# Designing a nanobody against a bacterial nucleoid-associated protein, one change at a time

The target is the nucleoid-associated protein GTN53_24590, from bacteria; the sequence shown may be only one of its domains. The binder is a nanobody, a single antibody domain that usually grips its target through three loops, CDR1, CDR2 and CDR3.

Target sequence: MAKMPNMNQIMKMAQDMSRKMEEQMDAIEVEGNAGGGMVKVTMNGHKNVLGVEISKEVVDPEDIEMLQDLVTAAVNDALAKVDEQMKDSVGLPGGLPGMPDGFPFPGM

Starting nanobody: QVQLVESGGGLVQVGGSLRLSCVVSGSVDSLRAVGWYRQAPGKRREMVADIFGKGKTFYAGSVKGRFTISRDNAKKTSYLQMNNVKPEDTGVYYCRLVYGPSYWGQGTQVTVSS

Every structure and every binding outcome described here was computed, not measured in a laboratory. Residues are numbered sequentially along each chain as shown, not by an antibody numbering scheme.

The site on the target is built mostly from helix. Glu65, Met66, Asp69, Leu70, Thr72, Ala73, Asn76, Asp77 and Ala80 lie in helices, Met38 sits in a strand, and Gly35, Gly36, Glu57, Val58, Glu62 and Asp63 belong to loops. It is therefore a greasy strip with many acidic residues around it. In the starting model, the nanobody's Arg32 (CDR1) forms salt bridges with target Glu65 and Asp69, while Phe52 and Phe58 (CDR2) cover the greasy part. Lys54 (CDR2) reaches the loop at Glu62 and Asp63, and Val98 (CDR3) rests against Ala73.

Each mutant below carries one change and is compared with the baseline, meaning the best design up to that point.

1. Does p.Val98Leu, in CDR3, render the binder less effective at binding the target? No, it is predicted to be more effective, and it becomes the baseline. Val98 packs against target Ala73; Leu98 touches Ala73 and Asn76 only lightly. The whole pose shifts, though. Binder Met47 now meets Gly36, Asp50 hydrogen-bonds to the backbone of Gly35 and Phe52 reaches Ala73, while Arg32 and Ala33 lose their packing on Asp69 and Arg44 loses a salt bridge with Glu84. The gain may come from this resettling, since contacts at position 98 itself become weaker.

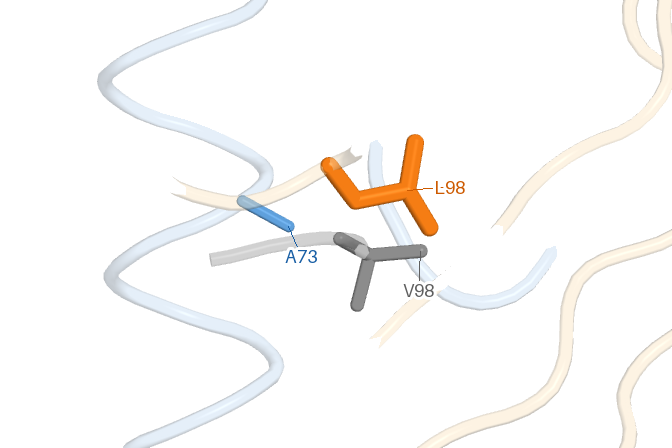
Close-up of p.Val98Leu beside target Ala73, with the old side chain in gray, the new one in orange and the target residue in blue. The close-ups each come from a single predicted structure, whose polar contacts are dashed; only those that persist from model to model count as bonds in the text.

2. Would p.Ser102Met, near the end of CDR3, leave the mutant binding the target any differently from the baseline? No, the prediction is essentially no different, so the baseline stays. Ser102 only grazes target Ala80, whereas Met102 packs on Asn76. Elsewhere, Ala33 gains Asp69, Phe52 gains Met66 and Lys54 gains a hydrogen bond to the backbone of Glu62. Against that, Phe52 loses Ala73, Arg96 loses its salt bridge with Asp77 and Tyr99 loses its hydrogen bond to Asp69. Gains and losses plausibly cancel.

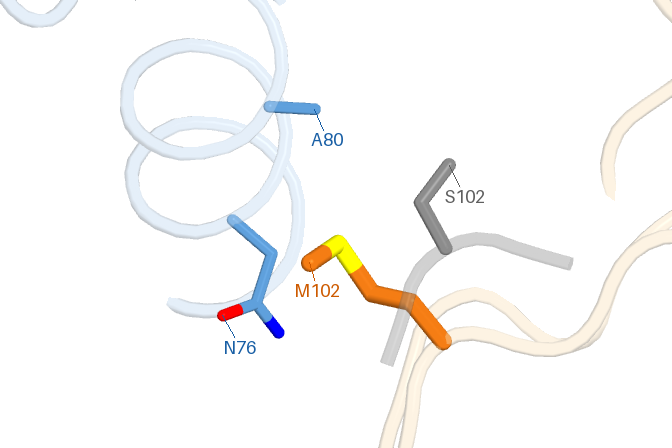
Close-up of p.Ser102Met near target Asn76 and Ala80.

3. Is the p.Tyr99Lys mutant, also in CDR3, worth pursuing for binding? Not for binding; the predicted strength is about the same, and the baseline keeps its tyrosine. Tyr99 packs on target Asp69 and Thr72 and hydrogen-bonds to Asp69. Lys99 packs on the same two residues and forms a salt bridge with Asp69. A positive charge suits an acidic partner, but here it probably just replaces one good polar contact with another.

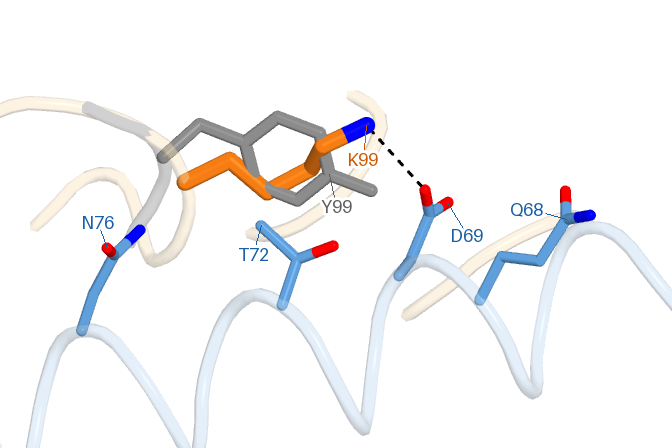
Close-up of p.Tyr99Lys with target Gln68, Asp69, Thr72 and Asn76.

4. With p.Asp29Phe in CDR1, does the mutant still hold onto the target as well as before? Yes, and even better, according to the prediction, so Phe29 is carried forward. Neither Asp29 nor Phe29 makes a steady contact with the target, so nothing at this position directly explains the gain. The pose does shift: Ala33 now packs on Asp69, Met47 on Gly35 and Phe52 on Met66, while Phe52 gives up Ala73 and Phe58 gives up Gly35 and Leu70. One possible reason is that removing a negative charge suits a binder facing so acidic a surface.

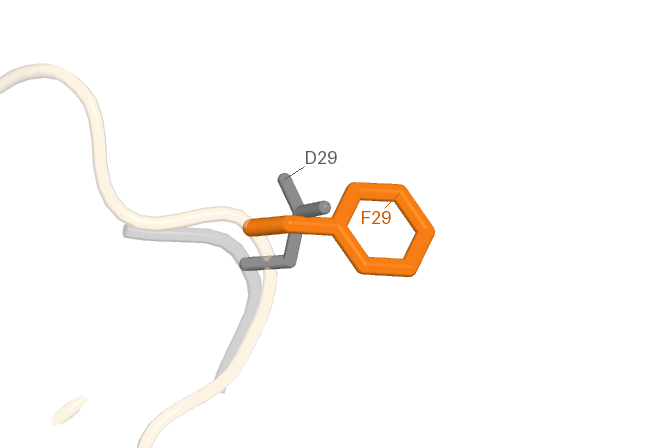
Close-up of p.Asp29Phe, with the old binder laid onto the new pose and no target residue close enough to be drawn.

5. Is binding to the target diminished in the p.Phe52Ile mutant? Yes, severely diminished in the prediction, and Phe52 stays. In the baseline, this CDR2 phenylalanine packs on target Met66, Asp69 and Leu70, at the center of the greasy strip. With Ile52, the modelling no longer settles on a trustworthy placement, so there are no new contacts to compare. Isoleucine is also greasy but smaller and not aromatic, which suggests that greasiness alone is not enough here.

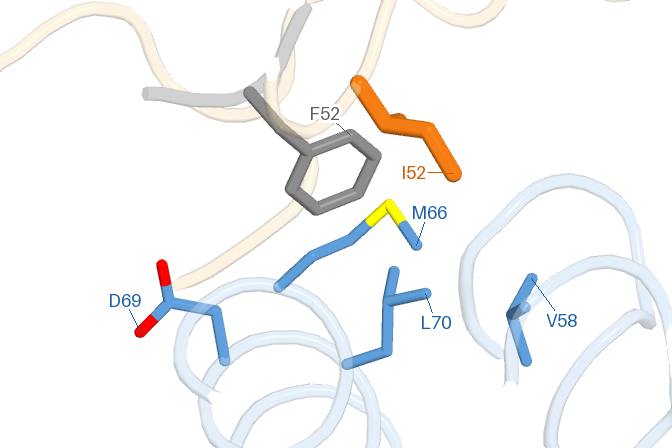
Close-up of p.Phe52Ile with target Val58, Met66, Asp69 and Leu70.

6. Does p.Phe52Val, at the same CDR2 position, render the binder less effective at binding the target? Yes, far less effective by prediction, and the baseline is unchanged. Phe52 again starts out packed against target Met66, Asp69 and Leu70, and with Val52 the predicted complex again cannot be relied on. Valine is smaller still than isoleucine, so this result fits the same inference: the site seems to need the bulk or the aromatic ring of phenylalanine.

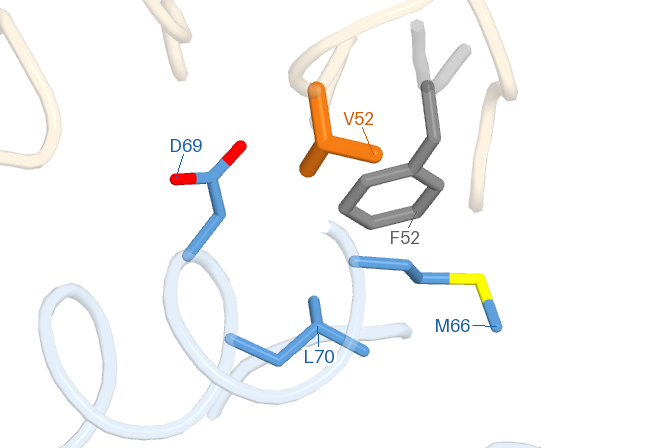
Close-up of p.Phe52Val with target Met66, Asp69 and Leu70.

7. Would p.Leu98Thr, in CDR3, leave the mutant binding the target any differently from the baseline? Yes, much more weakly, the model predicts, so Leu98 remains. That leucine makes light contact with target Asp69, Thr72 and Ala73. Once it is threonine, no dependable arrangement of the two proteins emerges. Threonine is smaller than leucine and carries a polar hydroxyl, which probably makes it a poor match for the greasy surface around Ala73.

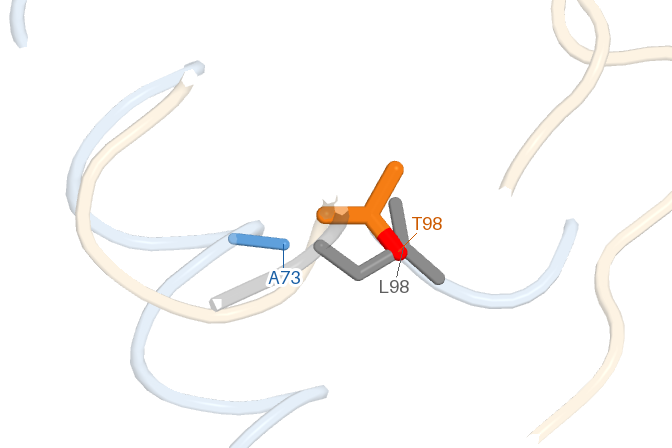
Close-up of p.Leu98Thr near target Ala73, with the mutant laid onto the earlier design's pose.

8. Is the p.Ala33Val mutant, changed in CDR1, worth pursuing for binding? No, it is predicted to bind far worse, and Ala33 is kept. The alanine packs on target Asp69. Valine adds only a little bulk, yet the modelled interface loses its definition and no contacts can be read from it. A likely reading is that space is tight at this position.

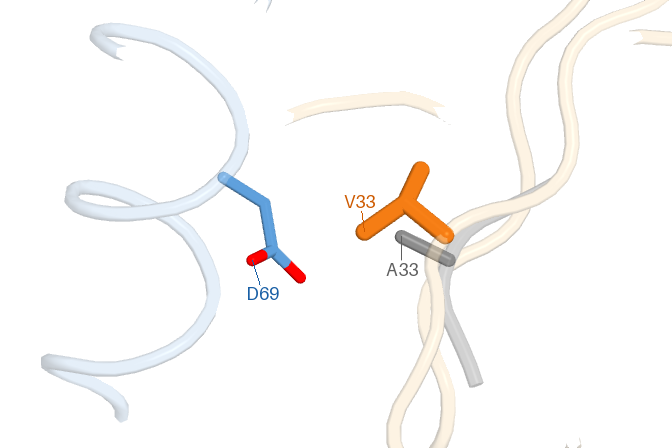
Close-up of p.Ala33Val near target Asp69, with the mutant laid onto the earlier design's pose.

9. With p.Ser102Asp in CDR3, does the mutant still hold onto the target as well as before? No, it is expected to hold on far less well, and the baseline keeps Ser102. The serine lightly touches target Asn76. For Asp102, the prediction offers no placement firm enough to interpret. Aspartate brings a negative charge to a site that already has many, including Asp77 right next to Asn76 in the sequence, so repulsion is a reasonable suspicion.

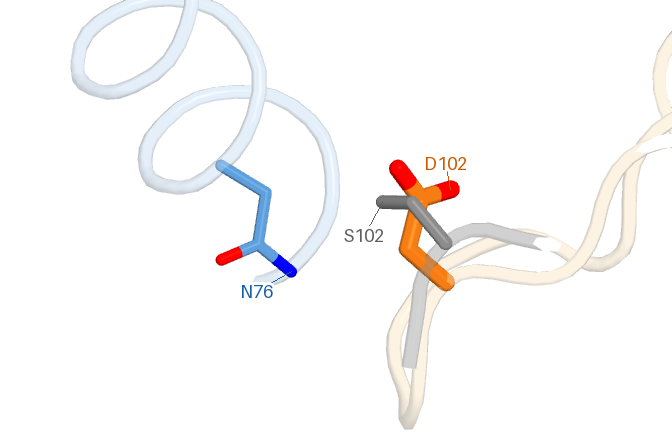
Close-up of p.Ser102Asp near target Asn76, with the mutant laid onto the earlier design's pose.

10. Is binding to the target diminished in the p.Leu98Ser mutant? Yes, and by a wide margin in the prediction, so Leu98 stays in the baseline. The leucine's light contacts with target Asp69, Thr72 and Ala73 have no readable replacement, because the pose becomes uncertain. Serine is small and polar, and its failure matches that of threonine at this position: both probably give up too much greasy surface.

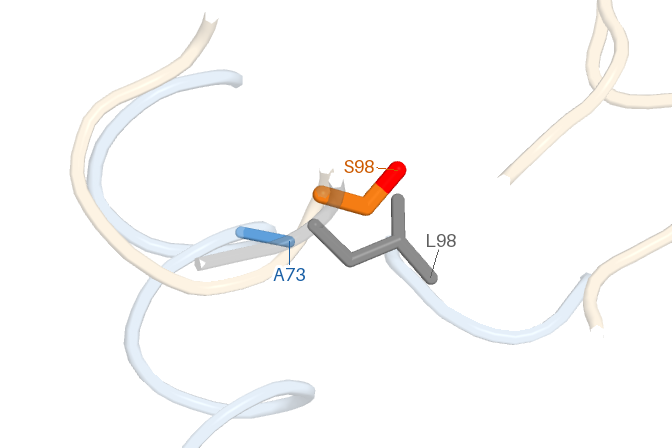
Close-up of p.Leu98Ser near target Ala73, with the mutant laid onto the earlier design's pose.

11. Does p.Tyr99Pro, in CDR3, render the binder less effective at binding the target? Yes, far less effective in the prediction, and Tyr99 is retained. In this baseline the tyrosine makes only slight contact with target Asp69, so the lost side chain alone hardly accounts for so large a drop. With Pro99 the model is unsure where the binder sits. Proline restricts the backbone, and it may be disturbing the shape of the loop; lysine, which does not, was tolerated here in an earlier baseline.

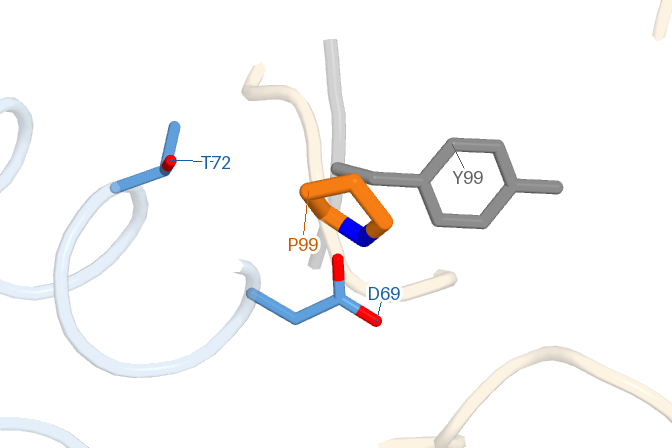
Close-up of p.Tyr99Pro with target Asp69 and Thr72.

12. Would p.Ala33Lys, in CDR1, leave the mutant binding the target any differently from the baseline? Yes, much more weakly, by prediction, and Ala33 remains. The alanine packs on target Asp69, so a positive charge might look attractive here. Yet no convincing pose is found for Lys33. Since valine failed at this position too, the added size is the likelier problem, and opposite charge does not appear to make up for it.

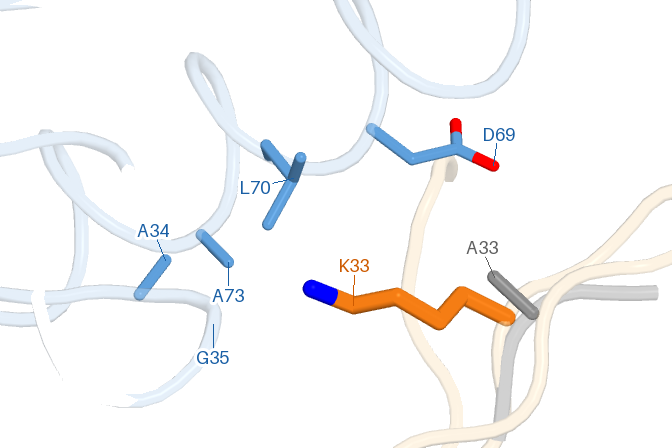
Close-up of p.Ala33Lys with target Ala34, Gly35, Asp69, Leu70 and Ala73, with the mutant laid onto the earlier design's pose.

13. Is the p.Ser102Met mutant worth pursuing for binding, now that the baseline carries Phe29? Yes, it is predicted to bind better, and Met102 joins the baseline. Ser102 barely reaches target Asn76, while Met102 packs on both Asn76 and Asp77. Nearby, Arg96 gains packing on Ala73 and a hydrogen bond to its backbone. Methionine's longer, greasy side chain probably covers more of the helix. The same change made no difference before Phe29 was present, so its value seems to depend on the pose around it.

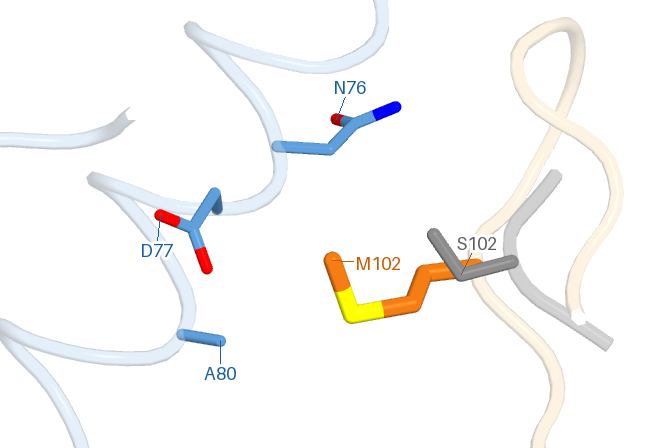
Close-up of p.Ser102Met with target Asn76, Asp77 and Ala80.

14. With p.Asp50Gln in CDR2, does the mutant still hold onto the target as well as before? No, the prediction is that it holds on far less well, and Asp50 stays. Oddly, both side chains hydrogen-bond to the backbone of target Gly35. Around them, Phe52 gains Ala73 and Phe58 gains Gly35 and Leu70, while Met47 loses Gly36, Phe52 loses Met66 and Lys54 loses its hydrogen bond to the backbone of Glu62. These mixed contacts do not explain so large a fall.

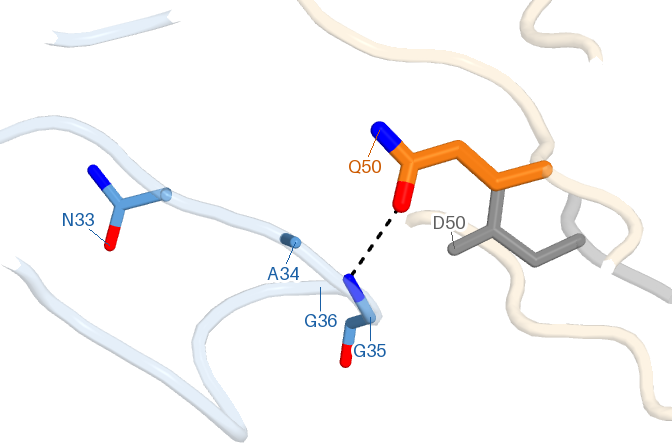
Close-up of p.Asp50Gln with target Asn33, Ala34, Gly35 and Gly36.

15. Is binding to the target diminished in the p.Leu98Val mutant, which restores the original CDR3 residue? Yes, diminished in the prediction, though less drastically than with threonine or serine, and Leu98 stays. Leu98 packs on target Ala73, whereas Val98 packs on Asp69. Tyr99 gains Asp69, but Arg96 loses its packing on Ala73 and its hydrogen bond to that residue's backbone, and Gly100 loses a backbone hydrogen bond to Asn76. Valine, greasy but shorter, probably fills this spot less well.

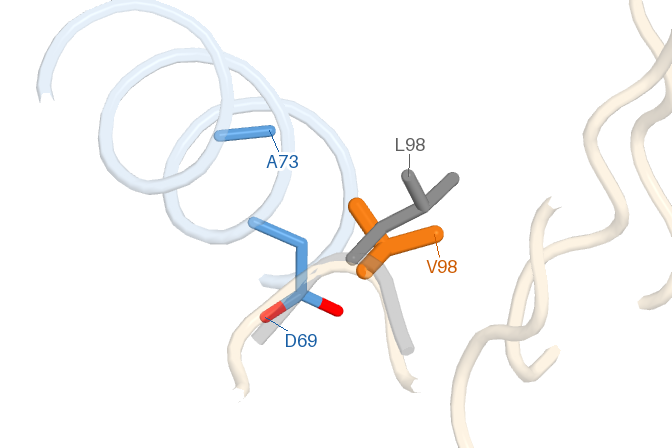
Close-up of p.Leu98Val with target Asp69 and Ala73.

16. Does p.Phe58Leu, in CDR2, render the binder less effective at binding the target? No, it is predicted to be more effective, and Leu58 enters the baseline. Phe58 packs on target Met38, Val58 and Met66. Leu58 instead makes light contact with Gly35, Met38, Glu57, Val58 and Leu70. Phe52 also loses Asp69, and Met102 loses Asp77. The contacts do not account for the improvement; they show only that a smaller greasy side chain can still serve at this edge of the site.

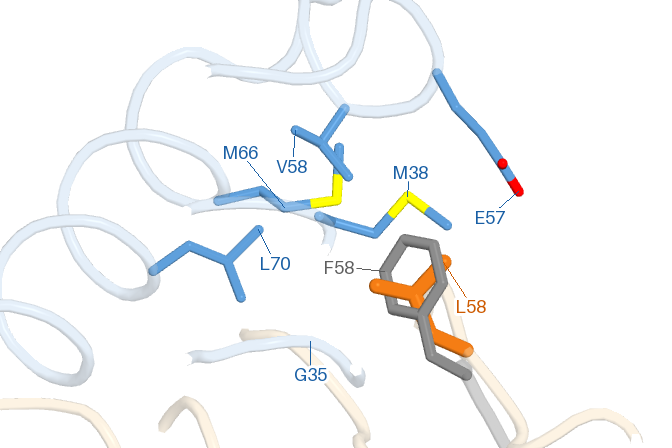
Close-up of p.Phe58Leu with target Gly35, Met38, Glu57, Val58, Met66 and Leu70.

The last baseline is the overall best: p.Asp29Phe/p.Phe58Leu/p.Val98Leu/p.Ser102Met relative to the start. It is predicted to bind far better than the starting nanobody, with a confidently modelled interface.

Final nanobody: QVQLVESGGGLVQVGGSLRLSCVVSGSVFSLRAVGWYRQAPGKRREMVADIFGKGKTLYAGSVKGRFTISRDNAKKTSYLQMNNVKPEDTGVYYCRLLYGPMYWGQGTQVTVSS

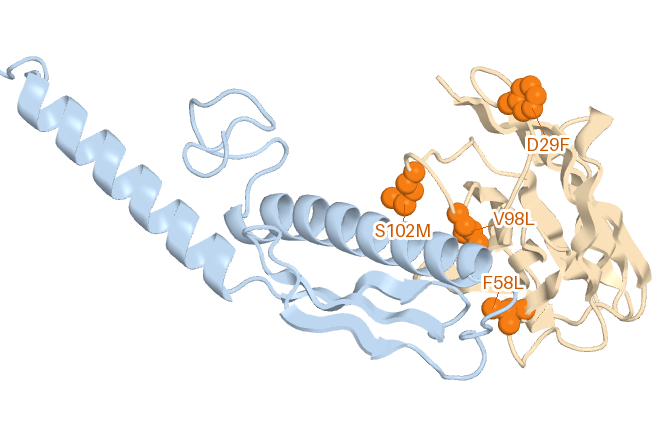
The whole final complex, with the target in pale blue, the binder in pale orange and the side chains that differ from the start shown as orange spheres.

What does this target want from a binder? The predictions favor a greasy core with positive charge around it. In the core, position 52 should stay phenylalanine, since both smaller greasy replacements fail badly. Position 98 favors leucine: valine is weaker, and the small polar residues threonine and serine are much worse. Position 58 is more forgiving and does better with leucine than with phenylalanine. Position 102 can use methionine, but its benefit appeared only once Phe29 was in place, and aspartate should be avoided there.

Around that core, Arg32 forms salt bridges with target Glu65 and Asp69, Lys54 holds the loop at Glu62 and Asp63, and Arg96 hydrogen-bonds to the backbone of Ala73. None of these three was varied, so their importance is inferred from the final model alone. Positive charge is not welcome everywhere, however: position 33 should stay alanine, because both valine and lysine fail there. Position 99 accepts tyrosine or lysine but not proline. Asp50 is best left alone, even though its contacts don't show why, and Phe29 appears to help without touching the target.